# Side-chain substitutions in a minibinder against a DUF4440 domain-containing protein

The target was a DUF4440 domain-containing protein from Actinomycetes.

Target sequence: MNAHDTETEPFAGLHAHLAAYVTAFNAGDAQAVDQVYEEASVVVPSPGVPMTGPARAAATAHLLSWGLPIEAALRHVYVCGDIALLIVDWAIRGTAPDGTAVDLSGTSTDVVRQGPDGRWCYVIDNPFGTAMPESGAG

Starting binder sequence: GSEKLTKEDLDLIEKMLEKAVKEEGSEPAKSQLKWVRKAKAAGKVSKVQTQQFTLFMLTVDHNTVKDLKELREKLAQ

All structures and outcomes described here were computed, and none was measured.

1. V48I, in the binder's third helix, left predicted binding essentially unchanged. Isoleucine added one carbon while keeping the branched, nonpolar character of valine. Neither design could be placed reliably on the target, so no contact could be assigned, and the starting design remained the reference.

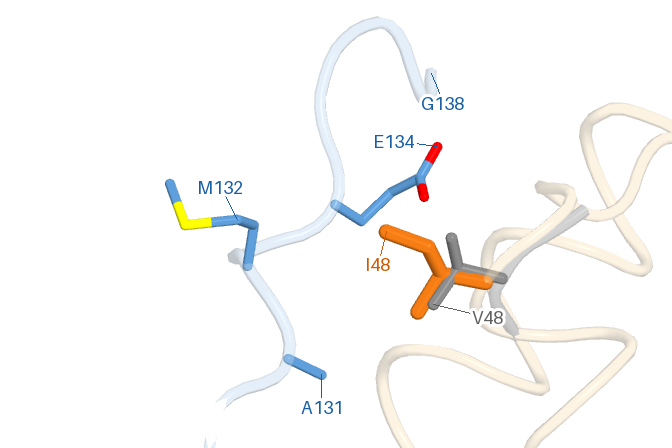
Binder substitution V48I, with the old side chain in gray, the new one in orange and target residues A131, M132, E134 and G138 in blue. These views use one predicted model apiece and draw its polar contacts as dashes; a bond that most other predictions lack is treated as absent in the text.

2. Q32E+F56W was predicted to be tolerated, without benefit. It put a negative charge on the second helix and a larger aromatic ring on the third. The binder's placement stayed uncertain, so this tolerance said little about what either position needed, and the pair was not kept.

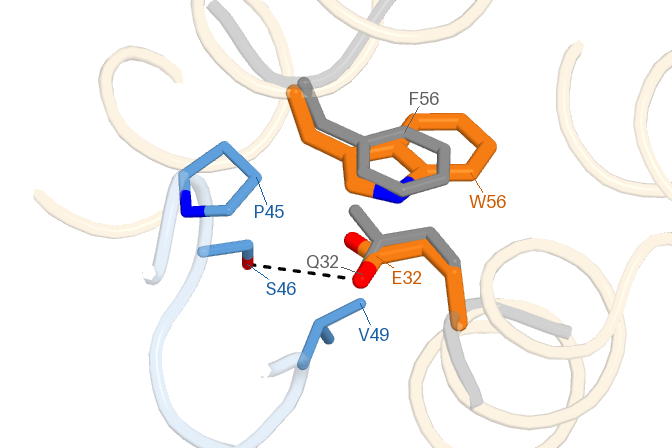
Binder substitutions Q32E+F56W with target residues P45, S46 and V49.

3. V65I made the binder neither more nor less likely to bind, by the model. This small enlargement of a nonpolar side chain in the fourth helix left the binding mode unresolved, and the reference stood.

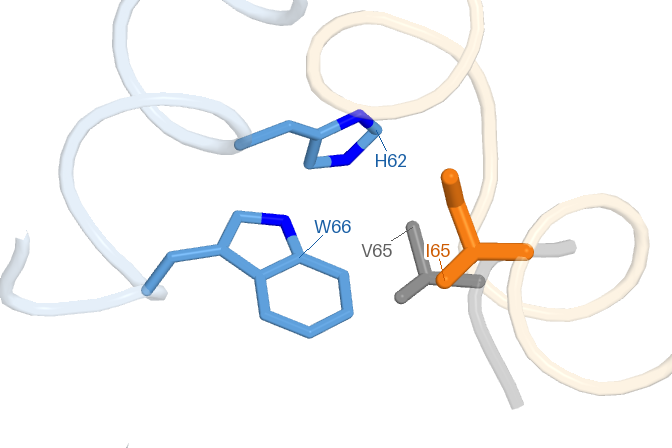
Binder substitution V65I with target residues H62 and W66.

4. F56D+V60D was predicted to weaken binding and was discarded. Two hydrophobic residues of the third helix became aspartates, which are costly to bury and poor at supporting a helix. Either property might have mattered, but there were no dependable contacts to distinguish them.

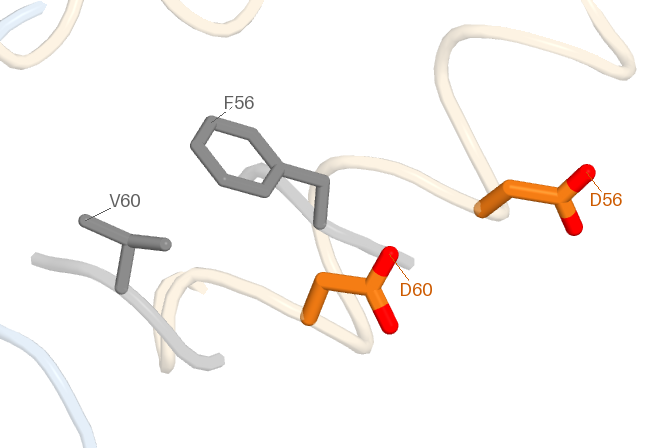
Binder substitutions F56D+V60D, with the old binder superimposed on the new pose and no target residue near enough to be drawn.

5. With Q32S+Q52V, the binder was predicted to bind more weakly than the reference. Glutamines in the second and third helices gave way to shorter side chains, one polar and one nonpolar. Lost hydrogen-bonding reach was a possible cause, although the complex was too uncertain to show it.

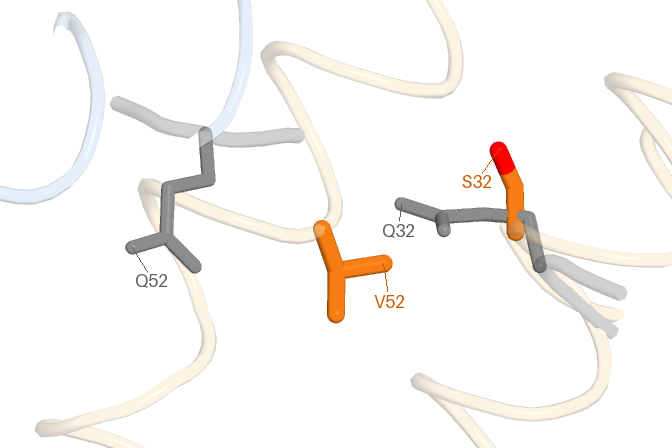
Binder substitutions Q32S+Q52V, with the old binder overlaid on the new pose and no target residue within drawing range.

6. P28K was predicted to be damaging, and proline was retained. Near the start of the second helix, a compact, rigid ring became a long, flexible, positively charged chain. Proline often suits the first turn of a helix, but no reliable contacts explained the result.

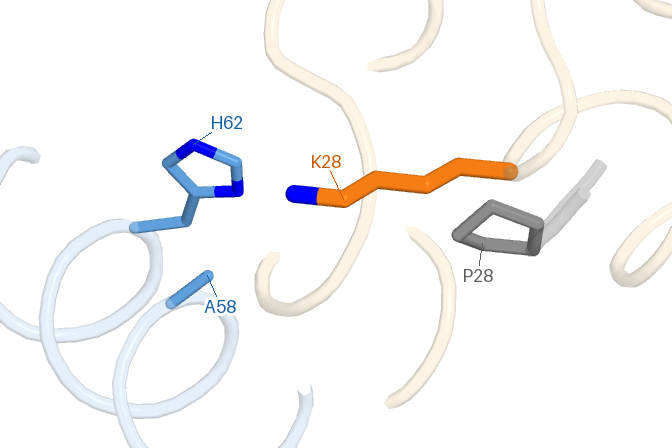
Binder substitution P28K with target residues A58 and H62, the old binder superimposed on the new pose.

7. Q51N+L58Y+D61N was less likely to bind than the reference, by the model. It shortened an amide and introduced a bulky phenol in the third helix, and removed a charge from the following loop. With the interface undefined, the loss could not be traced to any one of them.

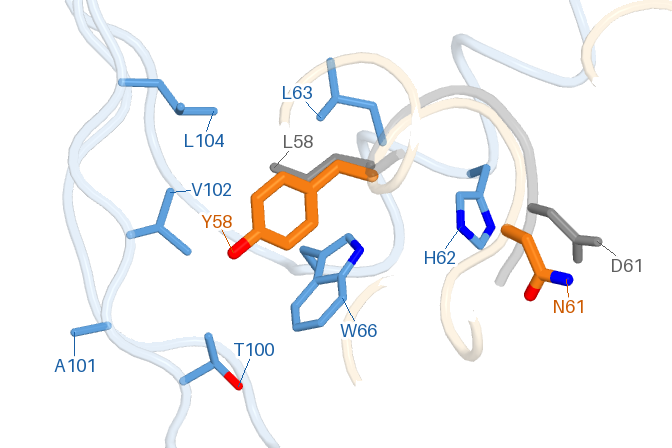
Binder substitutions L58Y+D61N with target residues including H62, L63, W66, V102 and L104.

8. K69R+R72S had no appreciable effect on predicted binding and was not carried forward. The fourth helix kept a positive charge at one position and lost it at the other, while the binder's orientation on the target remained in doubt.

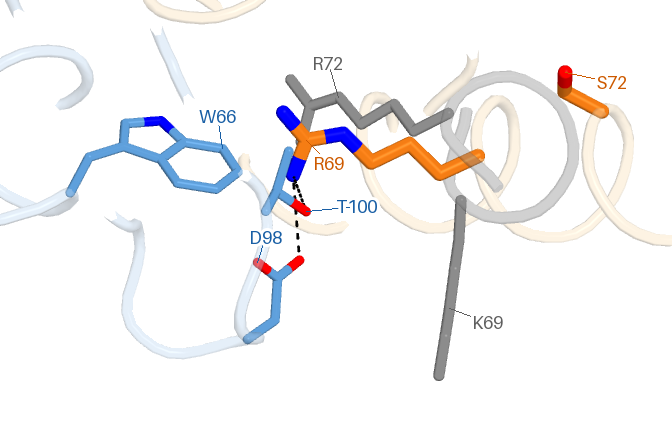
Binder substitutions K69R+R72S with target residues W66, D98 and T100, the old binder overlaid on the new pose.

9. Q51V+Q52I was predicted to weaken binding, so both glutamines stayed. The replacements made the third helix more hydrophobic but removed its neighboring amide groups. Although no trustworthy contacts were available, the result suggested that extra nonpolar surface was not enough in itself.

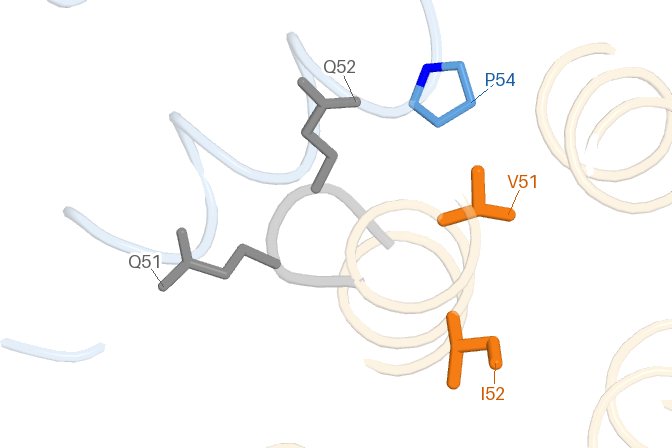
Binder substitutions Q51V+Q52I with target residue P54, the old binder superimposed on the new pose.

10. Q51Y was predicted to be damaging and was set aside. Again the binder had no settled position. Asparagine, valine and tyrosine at binder position 51 had now all appeared in poorer variants, consistent with a preference for glutamine, though only tyrosine had been tested alone.

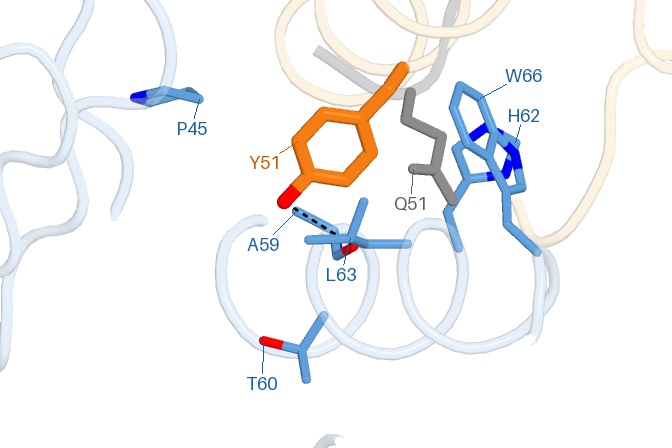
Binder substitution Q51Y with target residues including P45, H62, L63 and W66, the old binder overlaid on the new pose.

11. Q52I+L55K+V65F gave a variant predicted to bind more weakly than the reference. The third helix lost an amide and exchanged a leucine for a charged residue, while the fourth gained an aromatic ring. The lysine might have disrupted a nonpolar face, but the poorly defined complex could not confirm this.

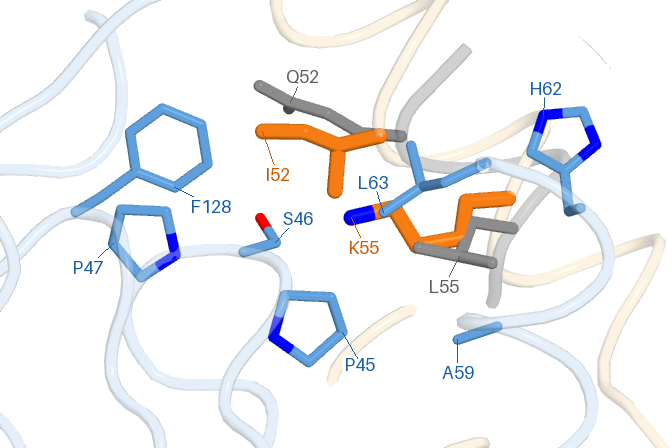
Binder substitutions Q52I+L55K with target residues including P45, P47, L63 and F128, the old binder superimposed on the new pose.

12. W35K was predicted to strengthen binding greatly, and the variant became the reference. The binder now adopted a well-defined position, in which K35 on its second helix hydrogen-bonded to target S46 and to the backbone of target P47. Lysine carries a hydrogen-bond donor on a slender, flexible chain, and it plausibly reached oxygen atoms of this target loop that the bulky tryptophan could not. The gain belonged to this substitution alone, although the effects of adding lysine and removing tryptophan could not be separated.

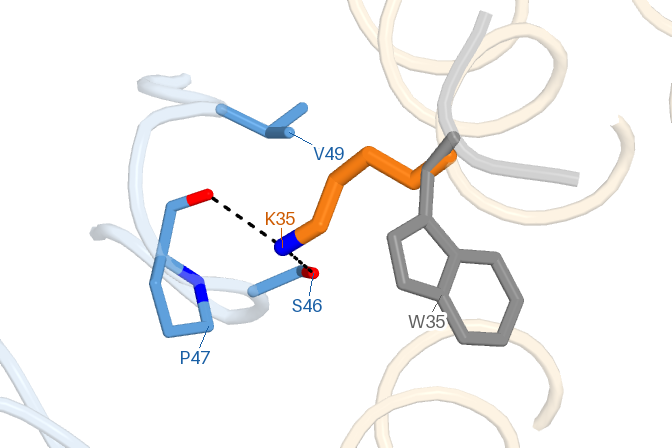
Binder substitution W35K with target residues S46, P47 and V49.

13. V65L was predicted to be tolerated but brought no clear advantage, and it was not kept. Valine had made no persistent contact with the target, whereas the longer leucine reached from the fourth helix to target W66. Leucine is a reasonable partner for an indole ring, yet this added contact was not enough to improve the prediction.

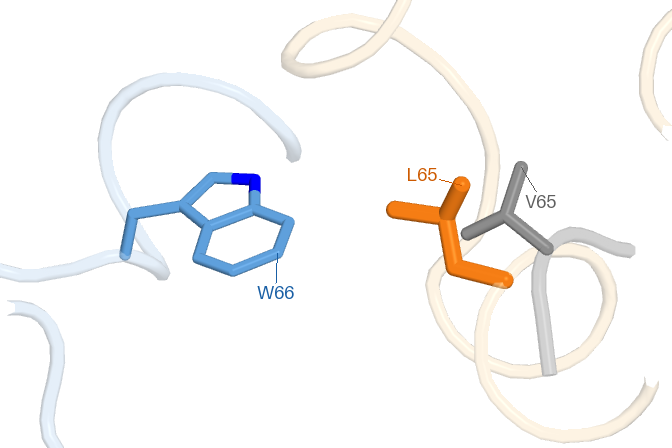
Binder substitution V65L with target residue W66.

14. L55F+H62P was predicted to bind more tightly and joined W35K in the reference. Binder L55 had rested against target P45, L63, L104, P127 and F128, and phenylalanine kept these partners while also reaching target W90. In the loop after the third helix, binder H62 had lain against target S65 and W66 and hydrogen-bonded to both. Proline gave up those interactions and leaned on the target's own H62, while binder Q51 lost contact with target F128. Fuller occupation of the hydrophobic pocket, or a stiffer loop, might have outweighed these losses, but neither substitution was tested alone.

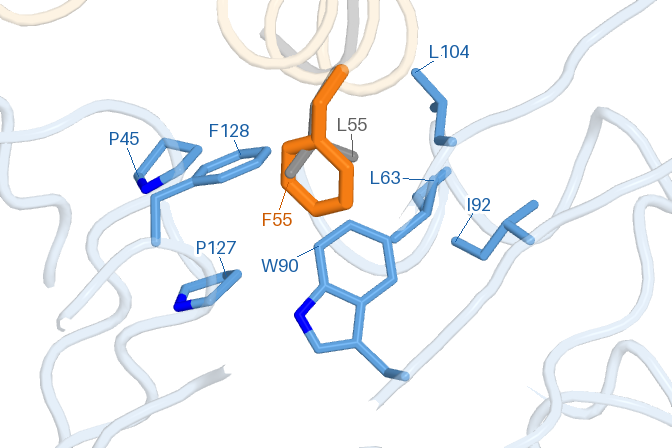
Binder substitution L55F with target residues P45, L63, W90, I92, L104, P127 and F128.

15. Q32I+T59S was predicted to be severely damaging and was rejected. Isoleucine touched target V49 but could not make the hydrogen bond that binder Q32 had formed with target S46. Serine stayed against target A59, yet the backbone hydrogen bond from binder position 59 to target H62 disappeared. Elsewhere, binder F56 left target M51, and binder L58 and D61 lost their backbone hydrogen bonds to target L63 and H62, respectively. A new hydrogen bond from binder Q52 to target S46 evidently did not compensate. The spread of these losses suggested that the third helix had shifted, through either substitution or both.

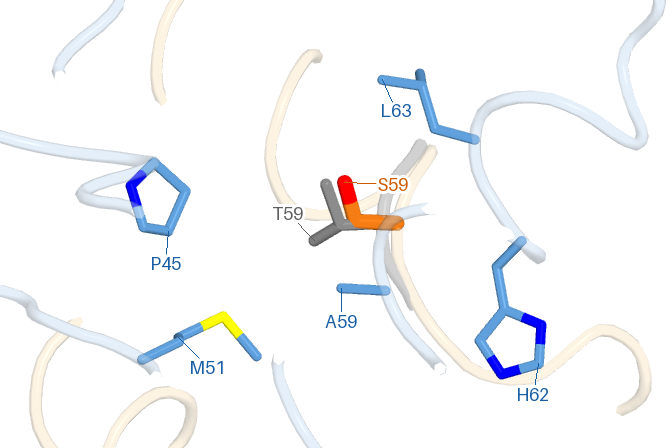
Binder substitution T59S with target residues P45, M51, A59, H62 and L63.

16. P28F+V48R+V60H made the binder far less likely to bind, by the model, and the reference stood. Binder P28 had sat against target M51, while binder V48 and V60 had only grazed target A131 and H62, respectively. With larger side chains at all three positions, the binder could no longer be placed with confidence. Crowding was one possible cause. Another was the loss of proline, which would also fit the result for P28K.

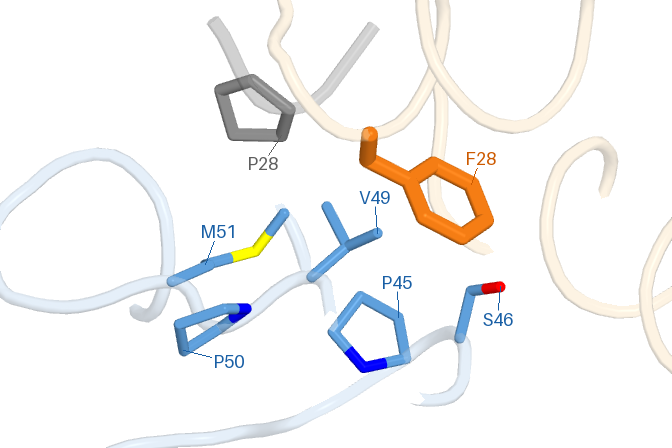
Binder substitution P28F with target residues P45, S46, V49, P50 and M51.

17. S31L+V65L was predicted to bind about as well as the reference and was not adopted. Leucine at binder position 31 met target V49, just as serine had, and binder L65 again gained contact with target W66. Position 31 thus appeared to accept either a small polar or a larger nonpolar side chain, with no evident reward for the added bulk.

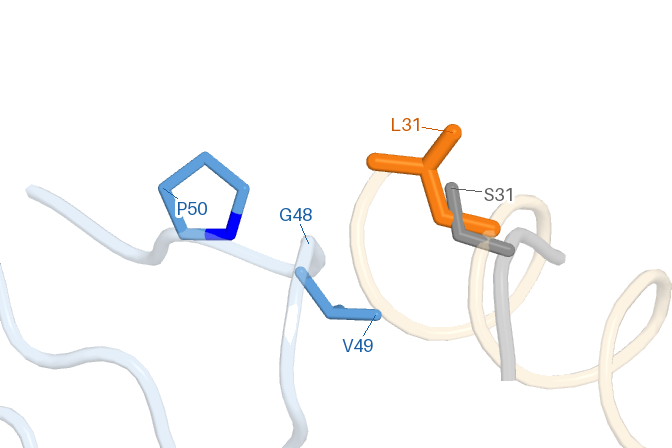
Binder substitution S31L with target residues G48, V49 and P50.

18. Q49V+F55A+L58A was predicted to weaken binding sharply and was discarded. In the reference, binder Q49 lay against target E134, and binder F55 occupied the hydrophobic pocket. Binder L58 contacted target L63 and W66, and its backbone hydrogen-bonded to the backbone of the former and to the side chain of the latter. Once these three residues were shortened, no reliable binding mode remained. Stripping the third helix of two large nonpolar side chains seemed the likeliest explanation, though a contribution from Q49V could not be excluded.

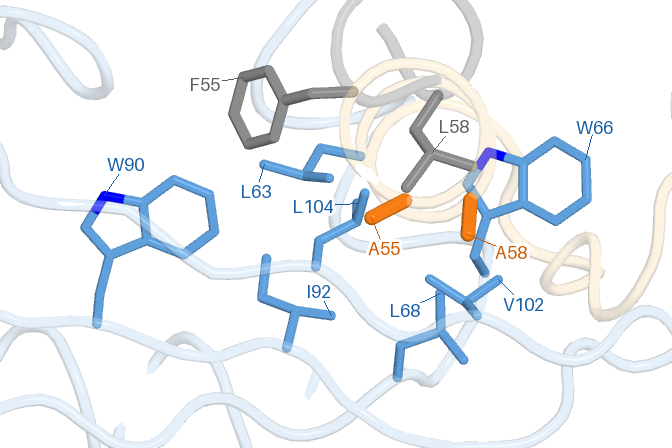
Binder substitutions F55A+L58A with target residues including L63, W66, W90, V102 and L104, the variant superimposed on the earlier design's pose.

19. L58M+T64Y+V65L was predicted to be advantageous and became the reference. Binder M58 kept the packing and backbone hydrogen bond with target W66, gave up leucine's interactions with target L63 and reached target V102. In the fourth helix, where neither old residue had steadily engaged the target, binder Y64 brushed target W66 and binder L65 settled against target W66 and T100. Binder F56 gained contacts with target S46 and V49, and binder T59 with target P45, while binder D61 lost its backbone hydrogen bond to target H62. Flexible, unbranched methionine might have let the helices seat more closely. Because V65L had made little difference in trials 13 and 17, the gain probably required at least one of the other substitutions.

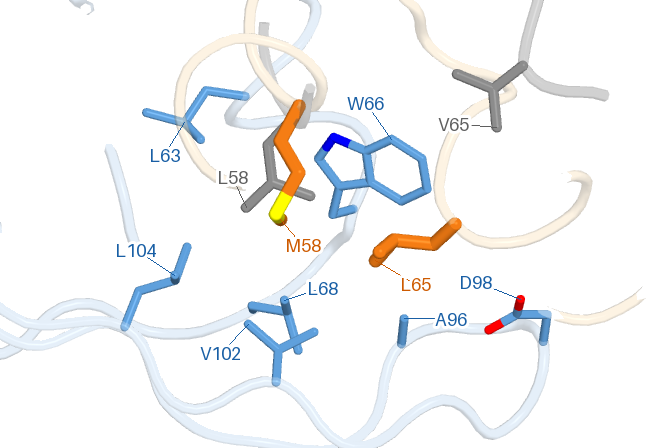
Binder substitutions L58M+V65L with target residues including L63, W66, L68, V102 and L104.

The best design overall was that of trial 19, which carried W35K+L55F+L58M+H62P+T64Y+V65L. It had a confidently modelled interface and was predicted to bind far more tightly than the starting design.

Final binder sequence: GSEKLTKEDLDLIEKMLEKAVKEEGSEPAKSQLKKVRKAKAAGKVSKVQTQQFTFFMMTVDPNYLKDLKELREKLAQ

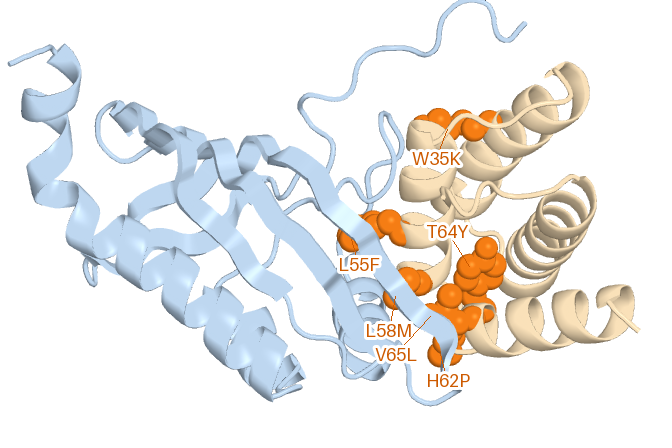
The whole final complex, with the target in pale blue, the binder in pale orange and the side chains that differ from the start as orange spheres.

Taken together, the predictions favored a binder that paired polar contacts to the target's S46–P47 loop with hydrophobic packing nearby. On the binder's second helix, this meant long hydrogen-bonding side chains: lysine at position 35, which had the clearest individual support, and glutamine at 32, with P28 resting against target M51.

On the third helix, the favored arrangement placed an aromatic ring at binder position 55, in the pocket lined by target P45, L63, W90, L104, P127 and F128. Binder F56, T59 and a long nonpolar residue at 58 extended that surface, while binder Q51 hydrogen-bonded to the backbone of target D103 and S105. Further along the binder, P62 met target H62, L65 covered target W66, and K66 and K69 formed hydrogen bonds with target D98, although none of these was shown to help individually.

The predictions disfavored tryptophan at binder position 35, lysine at 28 and tyrosine at 51. Less directly, since the substitutions came in groups, they argued against small or charged residues in the hydrophobic face formed by positions 55, 56 and 58, and against replacing Q32 and T59 together. Extra nonpolar bulk at binder positions 31 and 65 was tolerated but did not by itself improve predicted binding.